Client: This site mixes aromatic and other nonpolar side chains with polar groups and charged loops. How does a binder cover the greasy parts without burying a polar group unpartnered?

Consultant: That is the problem posed by this NTF2-related export protein from Pyronemataceae. Every structure here, and every gain, loss or tie, is a computational estimate rather than a measurement.

Client: The target sequence is: MTTPAKDAKLIKTASDAARRFVESYYPALNDNRSSLDTYYYPDAAITWNGNAILGGGNFATFFATMPTSHYDVQSFDAHPVAVDAMGNCSVMLNVSGSVKYGESKEMRGFGETVILRPEEGNPTKFKISAQGFRLVSG

The starting minibinder is: SYAGMSTEELVRLIRELVRIAEEDGDVSVAINIQIQIQKIKKANPDDEEVAKAVEEAVKIIRKVFDEADQNPNSPRARRRR

The predicted pose of the binder on its target:
Amino acid sequence: MTTPAKDAKLIKTASDAARRFVESYYPALNDNRSSLDTYYYPDAAITWNGNAILGGGNFATFFATMPTSHYDVQSFDAHPVAVDAMGNCSVMLNVSGSVKYGESKEMRGFGETVILRPEEGNPTKFKISAQGFRLVSG
Amino acid sequence: SYAGMSTEELVRLIRELVRIAEEDGDVSVAINIQIQIQKIKKANPDDEEVAKAVEEAVKIIRKVFDEADQNPNSPRARRRR
Repeated sequence: MTTPAKDAKLIKTASDAARRFVESYYPALNDNRSSLDTYYYPDAAITWNGNAILGGGNFATFFATMPTSHYDVQSFDAHPVAVDAMGNCSVMLNVSGSVKYGESKEMRGFGETVILRPEEGNPTKFKISAQGFRLVSG
Repeated sequence: SYAGMSTEELVRLIRELVRIAEEDGDVSVAINIQIQIQKIKKANPDDEEVAKAVEEAVKIIRKVFDEADQNPNSPRARRRR
């Protein structure tokens, strides 16, 4: 177990990383899709609506064929995980909200869990190492 | 799996997947079919007929997304009934 001060720092690190990720990632899904693969490790394990996709490049190729998206993030929480001896951690991020695609006015609920792993040599920069996204059924 | 499928079989498969997406009309099904079609394209990167079929499929499936709120089978339409 870590000390209370160290626990508080880890929680703040996770919260800050999650906020930065959410603030840029969903807008990138909407209108900056050429940047999407930079959010991922090349070997990220992705399950997108029940479909396995390996790595951010494959995800970006798929998502480029989708109509314009309009994501509305409604809530998220973040937890430090996999704390190493240097005090660095990964982040388990849970996000929920709604999305619509194309010209439709149909908002669909979504939820996802994302594991953000810090880059070796740059522990304040995080990329997706695992992701599970799902649209909610009616 | 696409192992051992000819170009004609792959094109036929892509067209069948498109038909399912059109008949269903649900965004979640359309997403799943779009991902499957992209996997077929990636597995056959040098097949121009597959690439052409995929391009046409994307155009057709886009209409499913655009018209999702007009589909009587959509979750939103069912909740309003």

I refer to binder residues by position, so names such as F62 always belong to the target. What about a candidate with I to T at position 35 and R to K at position 79?

Consultant: Predicted binding is far weaker, with no reliable placement. The isoleucine in helix 2 rests against W48, N51, I53 and F62, while position 79 has no lasting contact. Small, polar threonine probably covers that patch poorly, though neither mutation is tested alone.

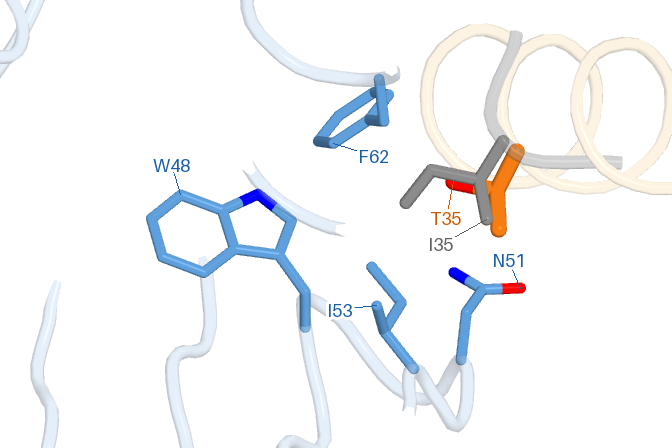
I to T at position 35, overlaid on the earlier pose near W48, I53 and F62, with the old side chain gray, the new orange and target residues blue. Here and below, any dashes link polar atoms that lie close in one sampled model; the description keeps to bonds found in a majority of the models.

Client: And Q to L at position 34, with S to N at position 74?

Consultant: This ranks better and becomes the incumbent. Glutamine in helix 2 touches F62 and hydrogen-bonds to T65; leucine trades those bonds for packing against F62, T65 and M66, which plausibly suits their nonpolar surfaces. Loop position 74 only grazes E106 either way.

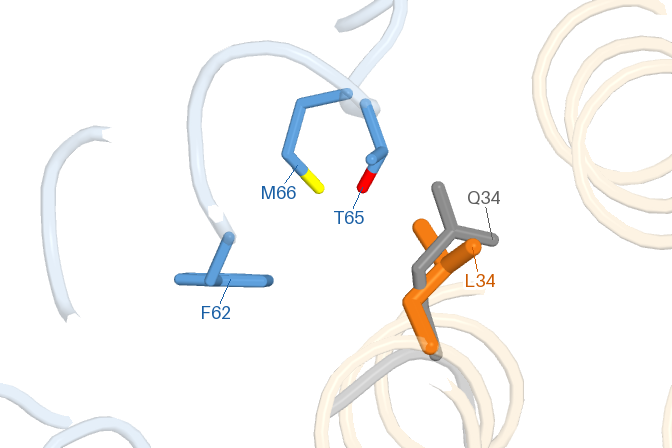
Q to L at position 34, beside F62, T65 and M66.

Client: What of D to G at position 26 and L to M at position 34?

Consultant: The calculation strongly disfavors them. Glycine gives up the loop's salt bridge to R108, and methionine keeps F62 and T65 but misses M66. Either loss could matter.

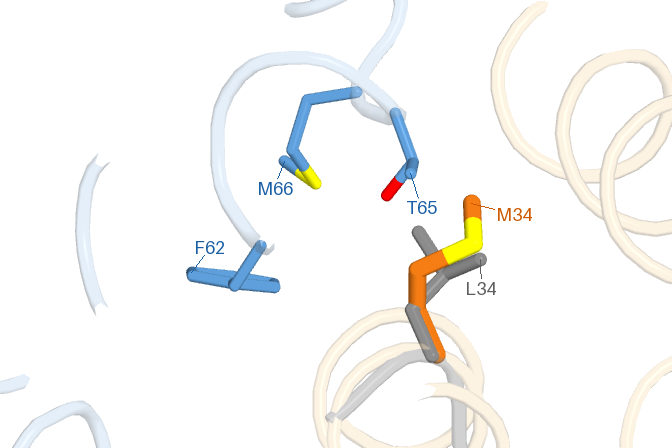
L to M at position 34, with F62, T65 and M66.

Client: How do K to R at position 39 and A to I at position 68 compare?

Consultant: They rank about level, so the incumbent stays. Arginine repeats lysine's hydrogen bond to the A52 backbone. Isoleucine in helix 3 leans on E106, which alanine only brushes, without evident benefit.

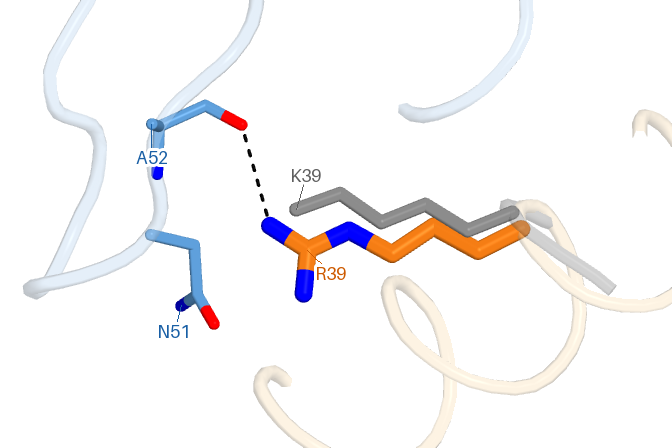
K to R at position 39, near N51 and A52.

Client: Take Q to M at position 38, D to E at 66 and D to F at 69.

Consultant: These are expected to reduce affinity sharply, and the binder sits differently. Position 38 shifts from T65 to T61. The two aspartates' backbone hydrogen bonds with the E103 to K105 loop disappear; glutamate meets P67, and phenylalanine reaches W48, M66, Y101 and L135. The new nonpolar packing apparently fails to compensate.

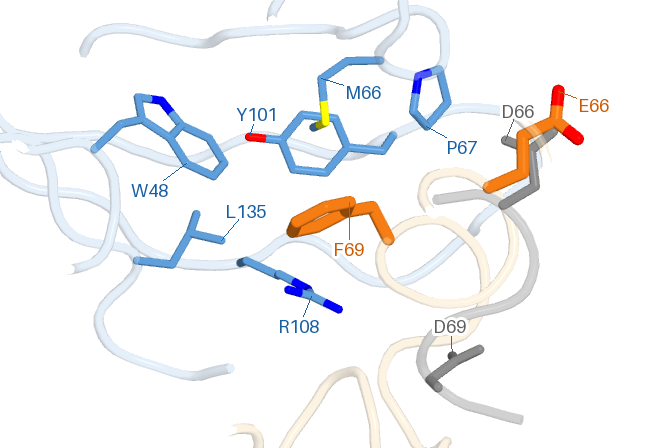
D to F at position 69 and D to E at 66, with the old binder overlaid on the new pose near W48, M66, P67 and Y101.

Client: What happens with S to N at position 28, L to I at 34 and D to E at 69?

Consultant: The candidate ranks much worse, and its placement is uncertain. Serine's hydrogen bond to N49, leucine's packing and aspartate's bond to the K105 backbone are all at stake. Altered reach or branching might spoil any of them.

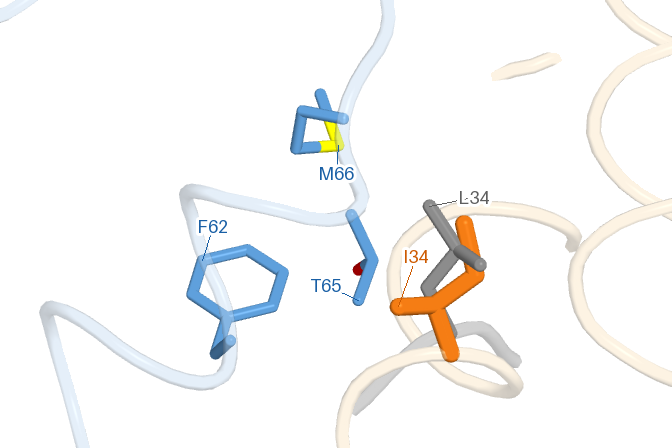
L to I at position 34, near F62, T65 and M66.

Client: And I to V at position 33, plus R to H at position 62?

Consultant: Predicted binding is stronger, making this the incumbent. Position 33 stays out of contact. In helix 3, arginine bonds to the backbones of A64 and T65; histidine keeps the T65 bond and lies against P67. A compact ring may suit that spot, though the credit cannot be separated.

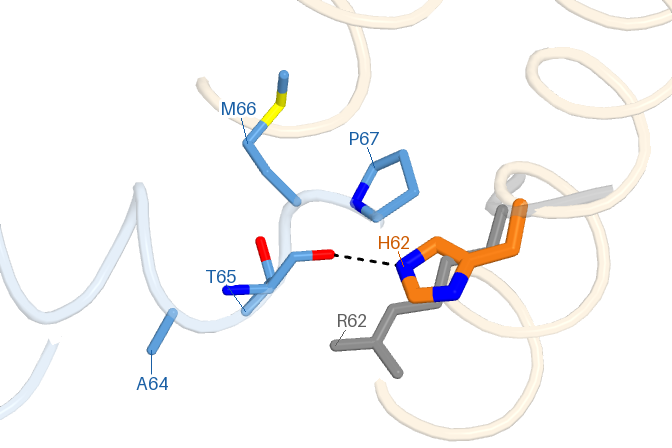
R to H at position 62, with A64, T65 and P67.

Client: Consider V to R at position 27, I to W at 35 and R to Q at 76.

Consultant: They are heavily disfavored, with no dependable pose. Position 27 touches R108, so arginine could bring repulsion. Tryptophan may crowd N51 and F62, and glutamine cannot keep helix 4's salt bridge to E106.

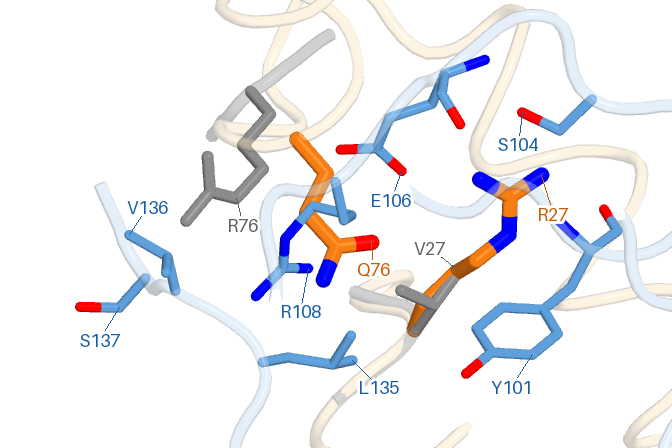
R to Q at position 76 and V to R at 27, overlaid on the earlier pose near E106 and R108.

Client: What about L to F at position 34, K to E at 42 and A to E at 68?

Consultant: Predicted binding is much weaker. Phenylalanine keeps leucine's three partners, and glutamate at 68 gains a salt bridge to R108, but position 42 loses its hydrogen bond to N58. These contacts do not readily explain so large a drop.

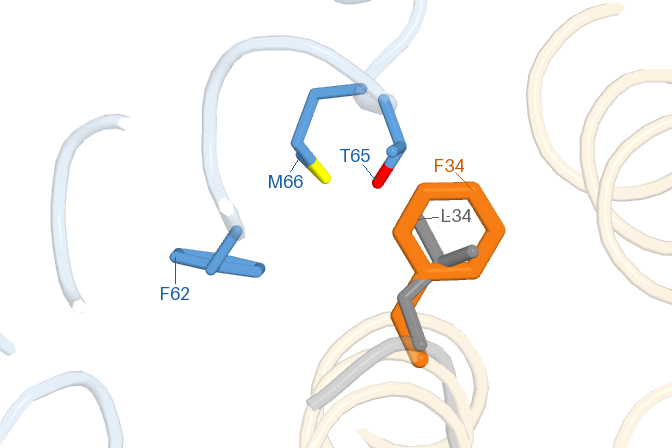
L to F at position 34, against F62, T65 and M66.

Client: How about L to A at position 34 and F to I at position 65?

Consultant: That ranks far worse and yields no trustworthy pose. Leucine covers F62, T65 and M66, while the phenylalanine in helix 3 covers M66, P67 and Y101. Shrinking both probably leaves the surface around M66 underfilled.

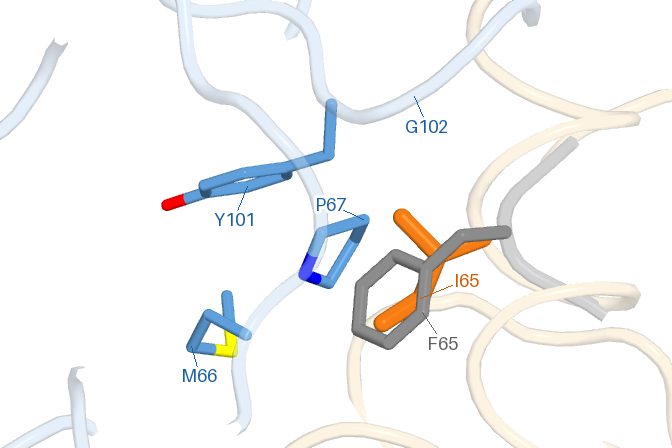
F to I at position 65, overlaid on the earlier pose near M66, P67 and Y101.

Client: And F to L at position 65, with A to D at position 68?

Consultant: Expected affinity falls steeply, and the binding position is unresolved. Leucine lacks the flat ring that meets P67 and Y101, and aspartate puts negative charge near E106. Either may contribute.

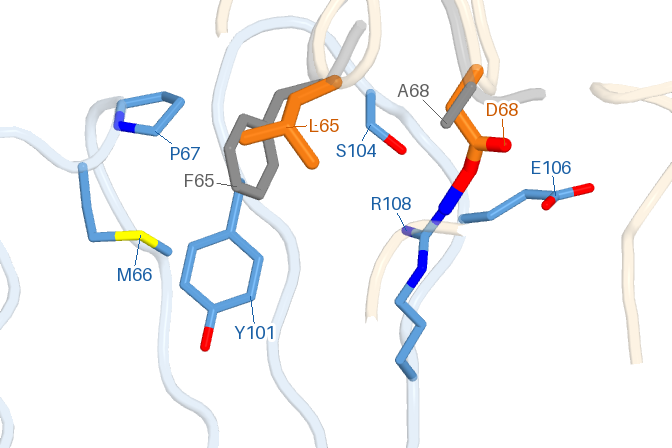
F to L at position 65 and A to D at 68, near P67, Y101 and E106.

Client: What follows from V to I at position 27, S to D at 28 and V to S at 29?

Consultant: The calculation favors this helix 2 trio, which becomes the incumbent. Isoleucine reaches Y101 and L135, where valine touches R108. Position 28 exchanges a hydrogen bond to N49 for a salt bridge to R108, as position 26 loses its own. Position 29 makes no contact. Added nonpolar coverage and a relocated charge pair may both help.

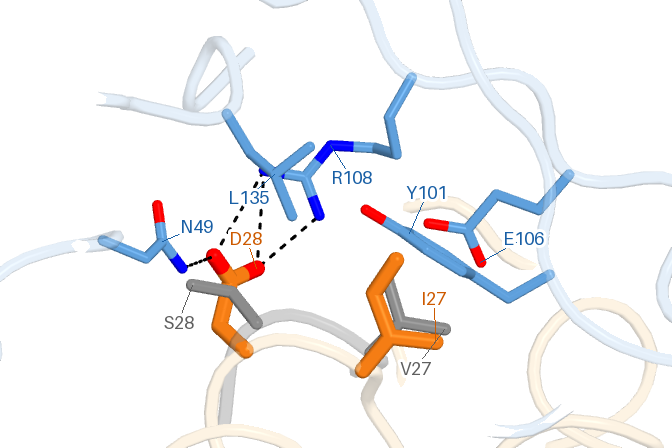
V to I at position 27 and S to D at 28, with N49, Y101, R108 and L135.

Client: Take I to Y at position 31, I to L at 35, K to S at 39 and F to L at 65.

Consultant: Together they are strongly disfavored, with no credible placement. Tyrosine may crowd W48 and M66, the leucines reshape the packing against F62 and Y101, and serine is probably too short to reach A52. No single mutation can be blamed.

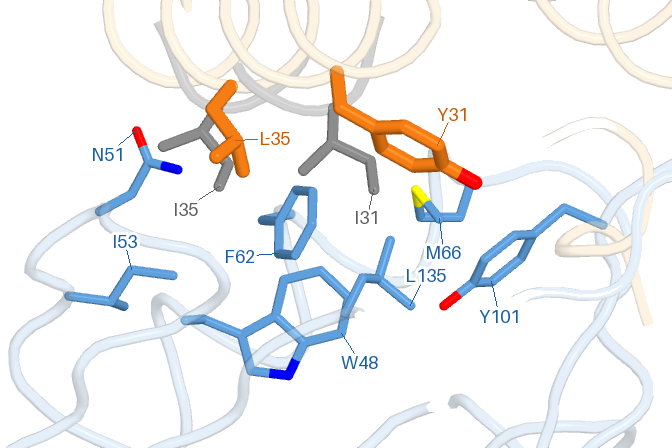
I to Y at position 31 and I to L at 35, overlaid on the earlier pose near W48, F62 and M66.

Client: What of I to V at position 31, V to K at 58 and D to K at 69?

Consultant: Predicted binding weakens greatly. Valine retains W48 and M66 and adds F62, and position 58 still touches T65. Lysine at 69, however, loses the packing on S104 and K105 and the bond to the K105 backbone, a plausible cause.

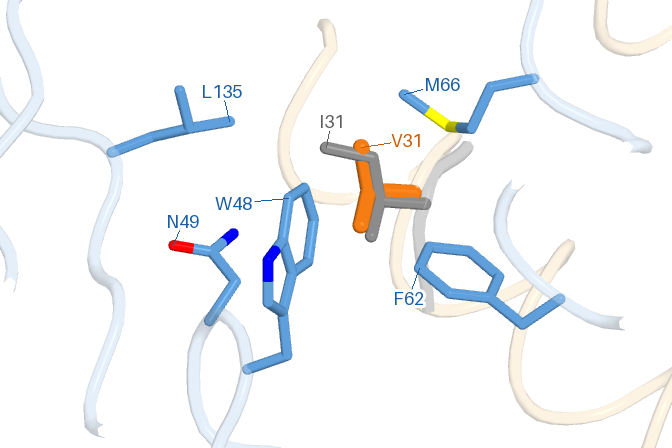
I to V at position 31, beside W48, F62 and M66.

Client: And D to R at position 24, N to D at 32, A to G at 57 and E to D at 67?

Consultant: They are expected to enhance affinity, and this candidate becomes the incumbent. Only position 32, in helix 2, steadily contacts the target, hydrogen-bonding to N51 before and after. The contacts leave the gain unexplained.

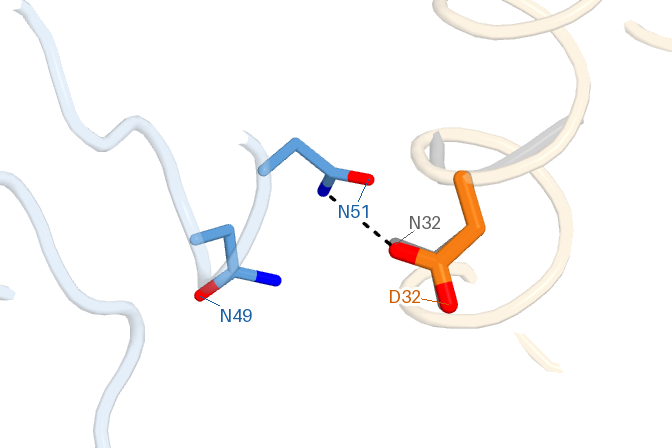
N to D at position 32, near N49 and N51.

Client: Consider D to M at position 28, K to R at 42, R to Y at 79 and R to F at 80.

Consultant: This ranks far worse. Methionine touches L135 but forfeits aspartate's links to R108 and, in the incumbent, N49. Arginine bonds to N58, phenylalanine meets E106, and tyrosine finds no partner. The lost polar pairing may outweigh those additions.

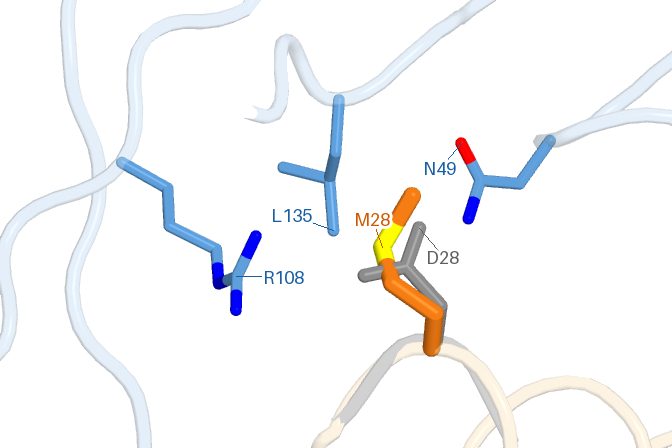
D to M at position 28, with N49, R108 and L135.

Client: What about D to N at position 28, A to L at 30 and H to R at 62?

Consultant: Predicted binding is far weaker. Asparagine keeps the N49 bond but cannot form the salt bridge to R108. Arginine bonds to the T65 and M66 backbones, yet leaves P67 and approaches the target's positive R33. Position 30 remains out of contact. Poorer charge matching is a reasonable inference.

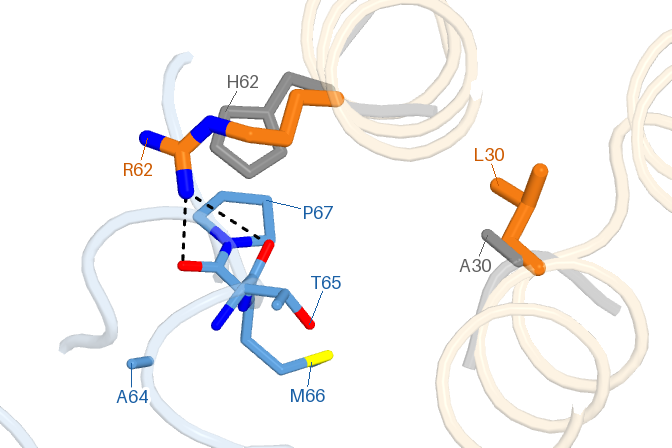
H to R at position 62 and A to L at 30, with T65, M66 and P67.

Client: Which design comes out best overall?

Consultant: The incumbent, which ranks far better than the start and has a confidently predicted interface. It carries the accepted mutations at positions 24, 27, 28, 29, 32, 33, 34, 57, 62, 67 and 74.

Its sequence is: SYAGMSTEELVRLIRELVRIAEERGDIDSAIDVLIQIQKIKKANPDDEEVAKAVEEGVKIIHKVFDDADQNPNNPRARRRR

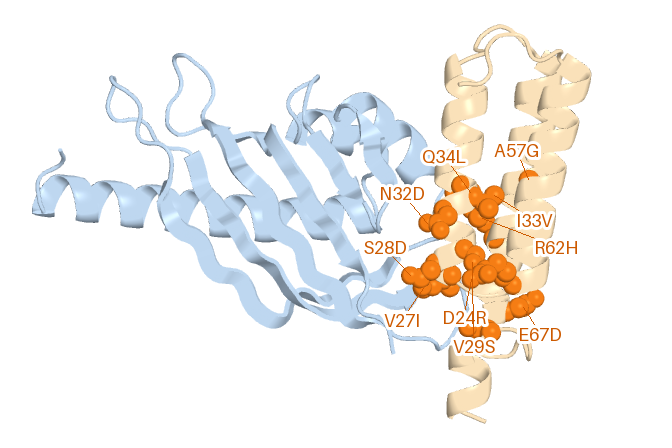
The final complex, with the target pale blue, the binder pale orange and side chains differing from the start as orange spheres.

Client: So what does this target want from a binder?

Consultant: The predictions favor a nonpolar center over W48, F62, M66, Y101 and L135: isoleucines at 27, 31 and 35, leucine at 34 and phenylalanine at 65. Around it, they favor aspartate at 28 for R108 and N49, histidine at 62 for T65 and P67, and aspartates at 66 and 69 for the backbone of the E103 to K105 loop. Aspartate at 32, lysine at 39 and arginine at 76 supply partners for N51, A52 and E106.

They argue against resizing the central side chains, removing the negative charge facing R108, or replacing the aspartate at 69. Since the mutations come in groups, each individual preference remains an inference.